User: Which surface of the HTH-type transcriptional regulator CmtR, from Actinomycetes, does this 89-residue minibinder cover?

Target: MDLAILGDPTRRAIFERLARRPSSVGELAESLPITRQAVSQHLRVLRDGGLVVATAQGTRRIYRINPEGLAAIQAYFQQIWDEALTAFQKAADAAATDPGQEHRT

Starting binder: SKAAKLFEKLQKKHEKLNKIYKKVESLLEILEDEEDEDDEEEIEIIQELAQYYASQFLELPDEILEDIPELMEALEEEQKEKEEKKKKQ

Structure prediction before any mutation:
Amino acid sequence: MDLAILGDPTRRAIFERLARRPSSVGELAESLPITRQAVSQHLRVLRDGGLVVATAQGTRRIYRINPEGLAAIQAYFQQIWDEALTAFQKAADAAATDPGQEHRT
Amino acid sequence: SKAAKLFEKLQKKHEKLNKIYKKVESLLEILEDEEDEDDEEEIEIIQELAQYYASQFLELPDEILEDIPELMEALEEEQKEKEEKKKKQ
């Protein structure tokens, strides 16, 4: 599960910027209050985690969202959703079998 | 009621994200068909959908992203405690 990678607020901000548009390290460093070296380190983590890809464009490397990386995001969210739904259903069932409590409408 | 509103928001976002992802998945399957080697337009569409998906995922309120695992653990702990009390009787 690679989404612990997005727990870091700075790394999440980089990912958000790439969701808006593909970007180079320089472009990201200009838009965020961190150094180019820090941006590169965060991009390496995102790339190794499969969430972004880089392509060469002349002398620049352009980073973008990896469409295949969405499978990991979707699987993580689906797992969280299934667990939350199950827990919510169990809580609702327990409330229904406990007479004397009013149900929420 | 706050928990119920959070689940409703999560459900709506889950449905939206799932629809977008299924379209991305379908287009990726078409791209994997080696009979279409030059699908630049399709690749661009997939990239735009992936960016849209990511932007929608990131719009989830921080409280949902940060608190759902803790909420689920709390609910599971409450269930285990109820089962253990029942077992002791």
């Amino acid at each position: 599960m690679d989404l612990a990678i997005l727990g870091d607020p700075t790394r999440r901000a980089i990912f958000e910027r790439l969701a808006r548009r593909p970007s180079s390290v320089g472009e990201l460093a200009e838009s965020l209050p961190i150094t180019r070296q820090a941006v590169s380190q965060h991009l390496r983590v995102l790339r190794d985690g499969g969430l972004v890809v880089a392509t060469a464009q002349g002398t620049r490397r352009i980073y973008r969202i990896n469409p295949e990386g969405l499978a990991a995001i979707q699987a993580y969210f689906q797992q969280i959703w299934d667990e939350a739904l199950t827990a919510f259903q169990k809580a609702a069932d327990a409330a229904a079998t406990d007479p004397g409590q009013e149900h929420r409408t | 009621s706050k928990a119920a509103k959070l689940f409703e928001k999560l459900q709506k976002k889950h449905e939206k994200l799932n629809k977008i992802y299924k379209k991305v998945e379908s287009l990726l399957e078409i791209l994997e068909d080696e009979e279409d080697e030059d699908d630049e337009e399709e690749i661009e569409i997939i990239q735009e959908l992936a960016q849209y998906y990511a932007s929608q995922f990131l719009e989830l309120p921080d409280e949902i992203l940060e608190d759902i695992p803790e909420l689920m653990e709390a609910l599971e702990e409450e269930q285990k405690e109820k089962e253990e009390k029942k077992k002791k009787q």

Model: Its two helices cover a mostly helical, largely hydrophobic surface, including the target's F15, L70, F77, W81 and F88, with charged R12 and E16 alongside. All structures and binding effects here are computed, and however believable, none is measured.

User: The first step changes the binder's L to V at position 17 and L to E at position 58. What happens?

Model: The variant is predicted to bind far worse. Binder L17, in helix 1, originally touches target F77, while L58, in helix 2, meets target R12, F15 and E16. The variant cannot be placed reliably. Burying a charge beside F15 may be costly, though the shorter valine could also contribute. The start remains the parent sequence.

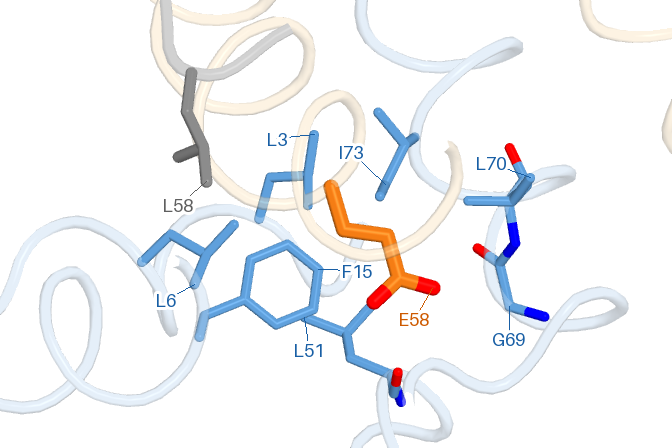
L to E at position 58, overlaid on the parent pose, with the old side chain gray, the new orange, and target residues including L6, F15 and I73 blue. These views use one predicted model apiece and draw its polar contacts as dashes; some don't hold up in repeat predictions, and the text doesn't count them.

User: What about S to K at position 55 with M to E at position 72?

Model: This pair is expected to enhance affinity greatly and gives the new parent sequence. In helix 2, S55 only grazes target A19, whereas K55 lies against target E16, a plausible charge match. M72 touches target E83 and A84, but E72 has no lasting partner. The binder shifts, bringing its L28 to target A19 and its Q47 to target R20, while its L10 and H14 leave target F77. Neither mutation can be credited alone.

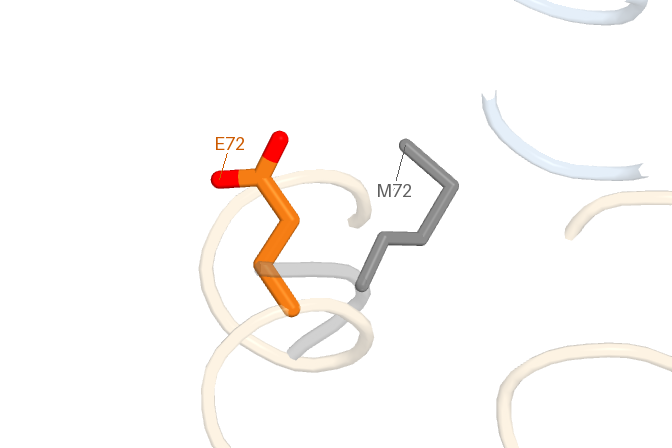
M to E at position 72, in the variant's pose, with no target residue near enough to draw.

User: And A to Y at position 3 with L to Q at position 58?

Model: They are predicted to be strongly deleterious and are dropped. Binder A3, in helix 1, skims target F88, and L58 now rests on target L6, R12 and F15. No dependable pose emerges afterward. Polar glutamine may suit that patch poorly, or tyrosine may crowd F88.

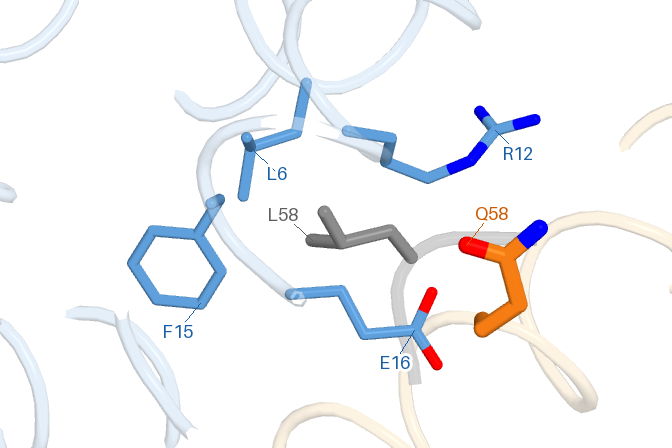
L to Q at position 58, with target L6, R12, F15 and E16.

User: How do V to A at position 24 and L to I at position 28 fare?

Model: They underperform badly in silico, so the parent sequence stays. In helix 1, V24 touches target L70, and L28 touches target A19 and I65. The variant's placement is uncertain, but alanine's shorter reach and isoleucine's different branching could loosen this hydrophobic fit.

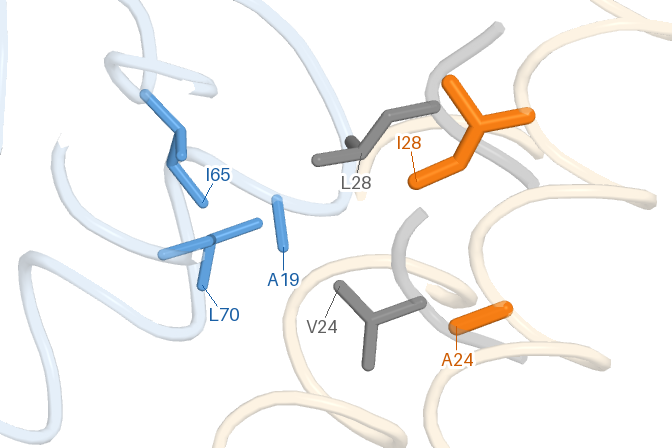
V to A at position 24 and L to I at position 28, overlaid on the parent pose beside target A19, I65 and L70.

User: What of E to P at position 44 and F to W at position 57?

Model: This step is expected to hurt considerably and is discarded. Binder E44 forms a salt bridge with target R20, and binder F57 sits against target L70 and I73. The new contacts are unresolved. Proline removes the charge and may disturb helix 2, while tryptophan may be too bulky.

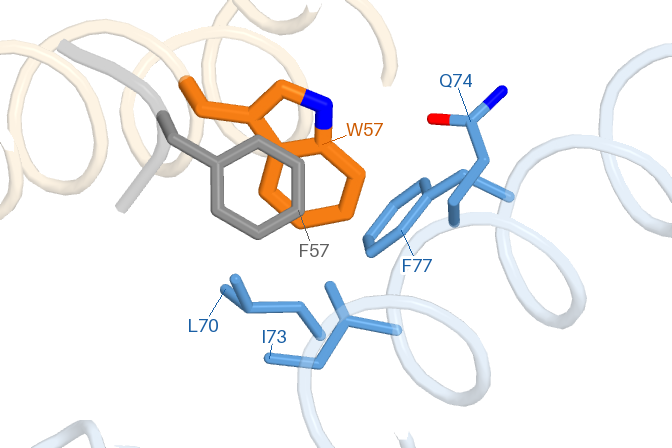
F to W at position 57, overlaid on the parent pose near target L70, I73, Q74 and F77.

User: Next, A to L at position 4 and I to M at position 64?

Model: The result is predicted to bind much worse, and neither is kept. Binder position 4 still touches target F88, and position 64 still touches target F77. The binder moves, however, gaining contact between its L58 and target E16 but losing those of its H14, L28 and Q47 with target Q78, A19 and R20, respectively. That rearrangement may explain the loss.

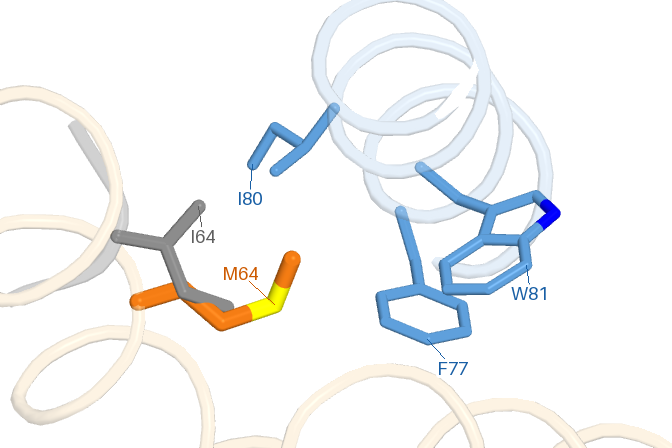
I to M at position 64, with target F77, I80 and W81.

User: How about Q to K at position 11 and Y to T at position 21?

Model: Together they are expected to reduce affinity sharply, leaving the parent sequence unchanged. Along helix 1, Q11 leans on target W81, and Y21 covers target L70, A71 and Q74. The variant has no trustworthy pose. Threonine probably cannot replace the ring's broad surface, although the lysine may matter too.

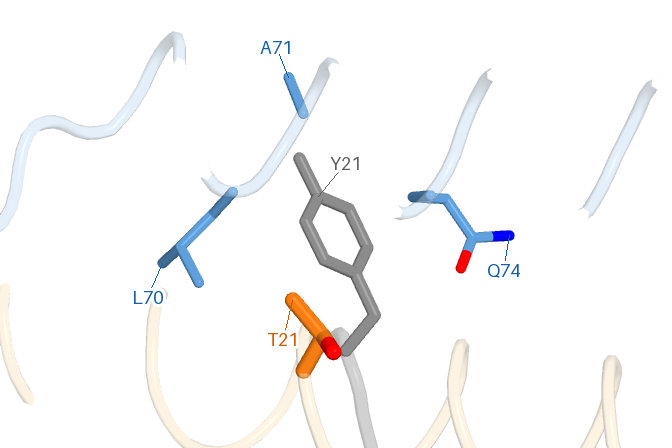
Y to T at position 21, overlaid on the parent pose beside target L70, A71 and Q74.

User: What follows from F to R at position 7 and L to M at position 28?

Model: The combination is predicted to be highly deleterious and is set aside. Binder F7 nestles among target W81, L85 and F88, a likely poor home for charged arginine. Methionine could also disturb the fit of binder L28 against target A19 and I65. The variant's own contacts are uncertain.

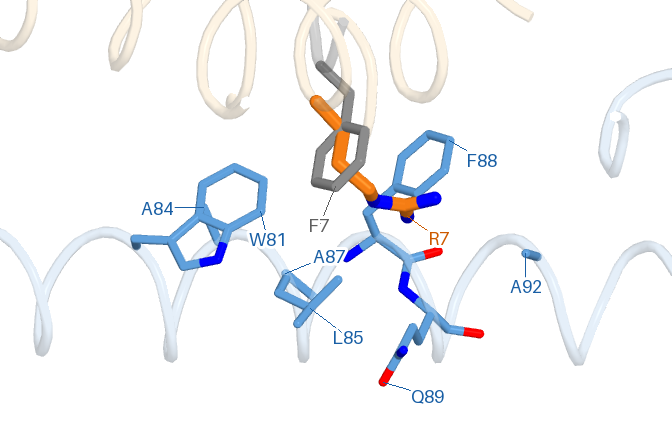
F to R at position 7, overlaid on the parent pose among target residues including W81, L85 and F88.

User: And S to T at position 1 with E to D at position 44?

Model: This variant underperforms heavily in silico and is not retained. Binder position 1, in a loop, has no stable partner either way. D44 loses the salt bridge to target R20, perhaps through shorter reach. The binder also shifts, its I46 gaining target P67 while its A4 leaves target F88.

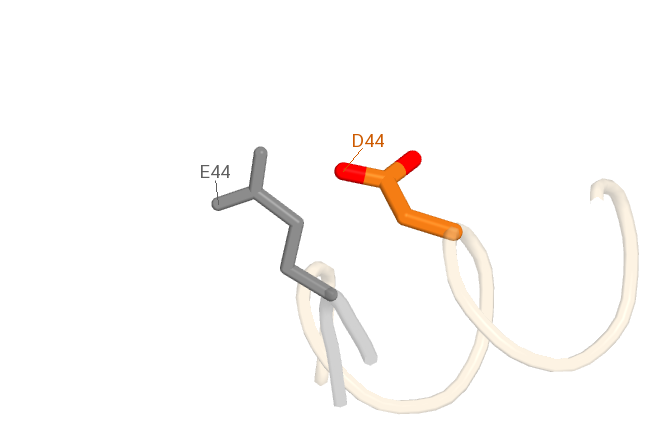
E to D at position 44, in the variant's pose, with no target residue close enough to show.

User: What does E to D at position 44 do alone?

Model: It is expected to hurt greatly and is dropped, showing that the loss needs no mutation at position 1. No reliable pose results. Since aspartate keeps the charge, glutamate's extra length seems important for reaching target R20.

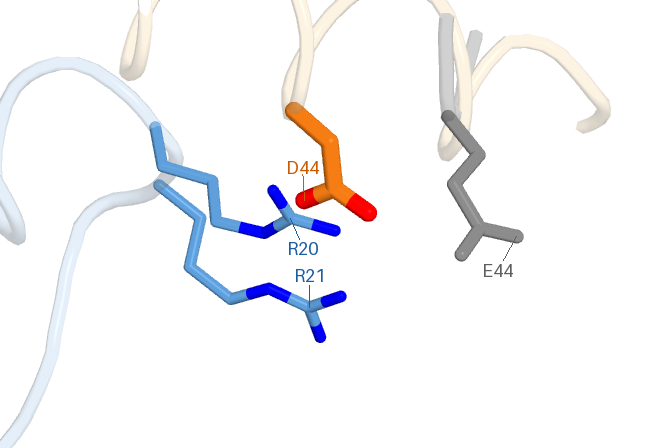
E to D at position 44, overlaid on the parent pose near target R20 and R21.

User: And I to M at position 64 by itself?

Model: It is predicted to bind far worse, so isoleucine stays. This helix 2 side chain trades target F77 for W81 as the pose shifts. Branched isoleucine may seat the helix better than flexible methionine, which fares poorly with or without the mutation at position 4.

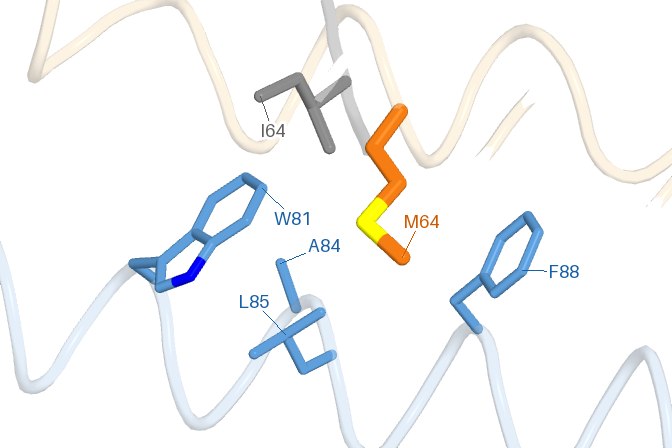
I to M at position 64, in the variant's pose, with target W81, A84, L85 and F88.

User: What about Q to W at position 47?

Model: That mutation is expected to reduce affinity substantially and is rejected. Binder Q47, in helix 2, lies against target R20. The variant cannot be positioned with confidence, but a large ring may fit poorly at this charged edge.

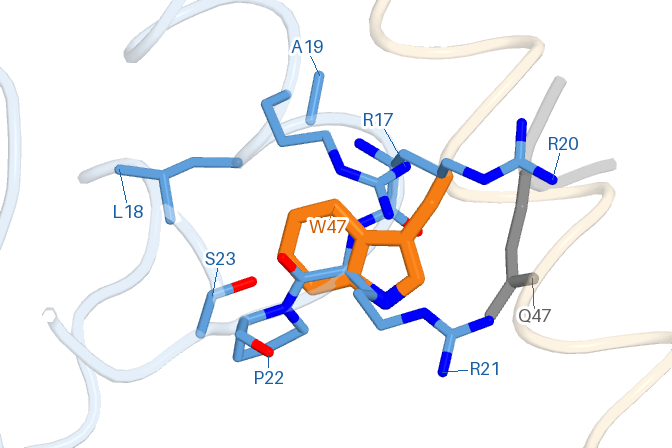
Q to W at position 47, overlaid on the parent pose near target residues including R17, A19 and R20.

User: How do K to R at position 55 and I to F at position 68 compare?

Model: They underperform the parent sequence by far in silico, and neither carries forward. In helix 2, K55 meets target E16 and I68 meets target I80. Their replacements' contacts are unclear. Charge and hydrophobicity are preserved, so size or shape may be responsible.

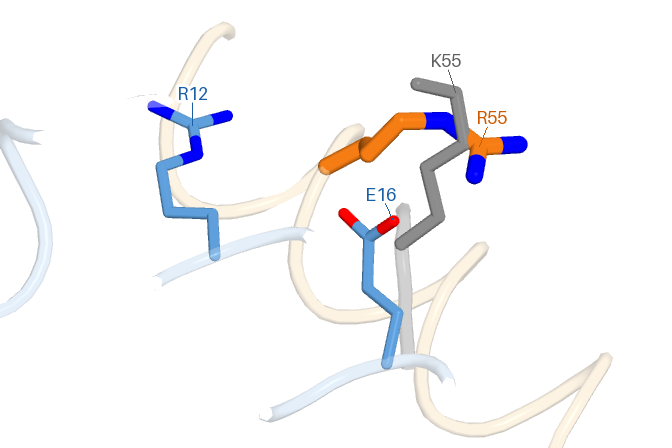
K to R at position 55, overlaid on the parent pose beside target R12 and E16.

User: Then H to L at position 14 with L to D at position 58?

Model: This step is predicted to be severely deleterious and is discarded. Binder H14 touches target W81 and hydrogen-bonds to Q78, a bond leucine's side chain cannot make. Aspartate would put a charge near target L6 and F15, though no pose is dependable. All three polar replacements of binder L58 accompany losses, but none is tested alone.

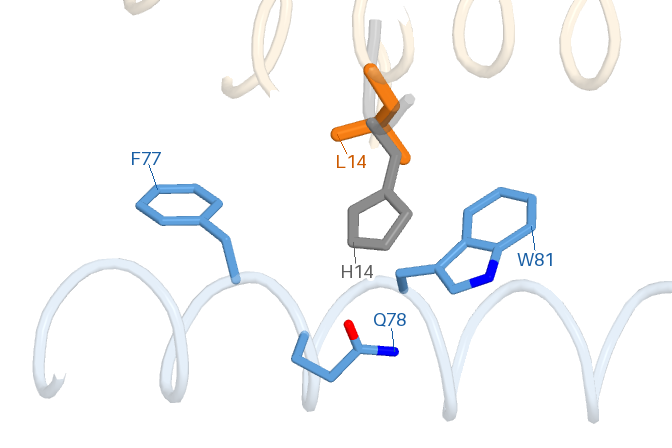
H to L at position 14, overlaid on the parent pose with target F77, Q78 and W81.

User: What happens with F to L at position 7?

Model: It is predicted to be beneficial and joins the parent sequence. Leucine retains the contacts with target W81, L85 and F88. Binder A3 now settles against F88, while binder V24 loses target L70. A smaller, still hydrophobic side chain may let this end of helix 1 sit closer.

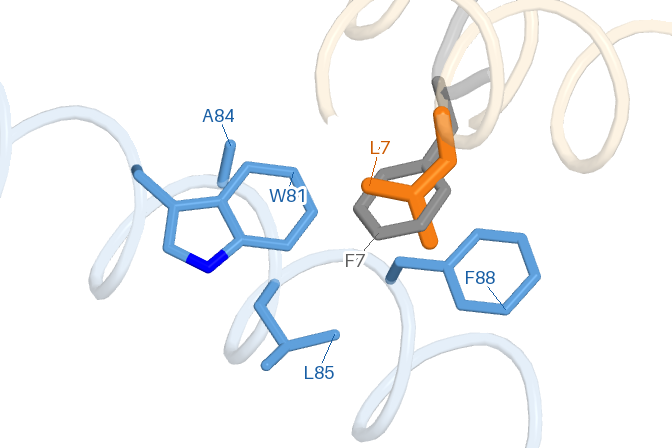
F to L at position 7, with target W81, A84, L85 and F88.

User: And L to I at position 10 with P to G at position 61?

Model: The pair outperforms the parent sequence in silico, and both are kept. Binder I10 touches target W81 as L10 does, while G61, in helix 2, nearly gives up proline's contact with target F77. Binder L7 gains target A84, V24 regains target L70, and H14 gains target F77 but loses its hydrogen bond to Q78. The helices may settle more snugly, but the contacts do not reveal which mutation helps.

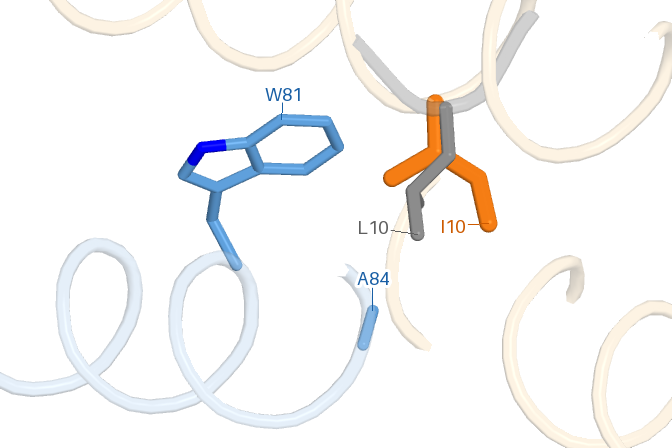
L to I at position 10, with target W81 and A84.

User: Which design comes out best overall?

Model: The one from that step, predicted to bind far better than the start. It carries L7, I10, K55, G61 and E72.

Final binder: SKAAKLLEKIQKKHEKLNKIYKKVESLLEILEDEEDEDDEEEIEIIQELAQYYAKQFLELGDEILEDIPELEEALEEEQKEKEEKKKKQ

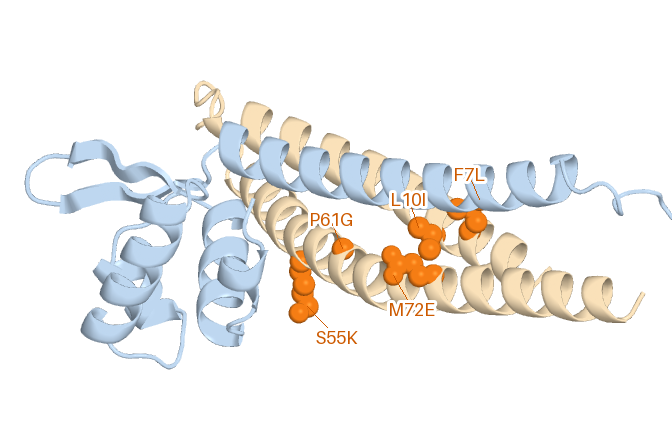
The final complex, with the target pale blue, the binder pale orange, and side chains differing from the start as orange spheres.

User: So what does this target want from a binder?

Model: The predictions favor a closely fitted hydrophobic center. On helix 1, L7 suits the target patch around W81 and F88 better than phenylalanine, I10 and H14 meet target W81, and aromatic Y21 covers target L70. On helix 2, nonpolar F57, L58, I64 and I68 meet target I73, F15, F77 and I80, respectively.

Around that center, they favor polar partners with enough reach: binder E44 and E48 for target R20, D62 for target R12, K55 for target E16, and N18 for target Q74.

They most clearly disfavor D44, W47 and M64 in the binder, each tested alone. Paired mutations suggest, less firmly, avoiding charge at position 7, polar residues at 58, smaller side chains at 21 and 24, and bulkier ones at 57 and 68.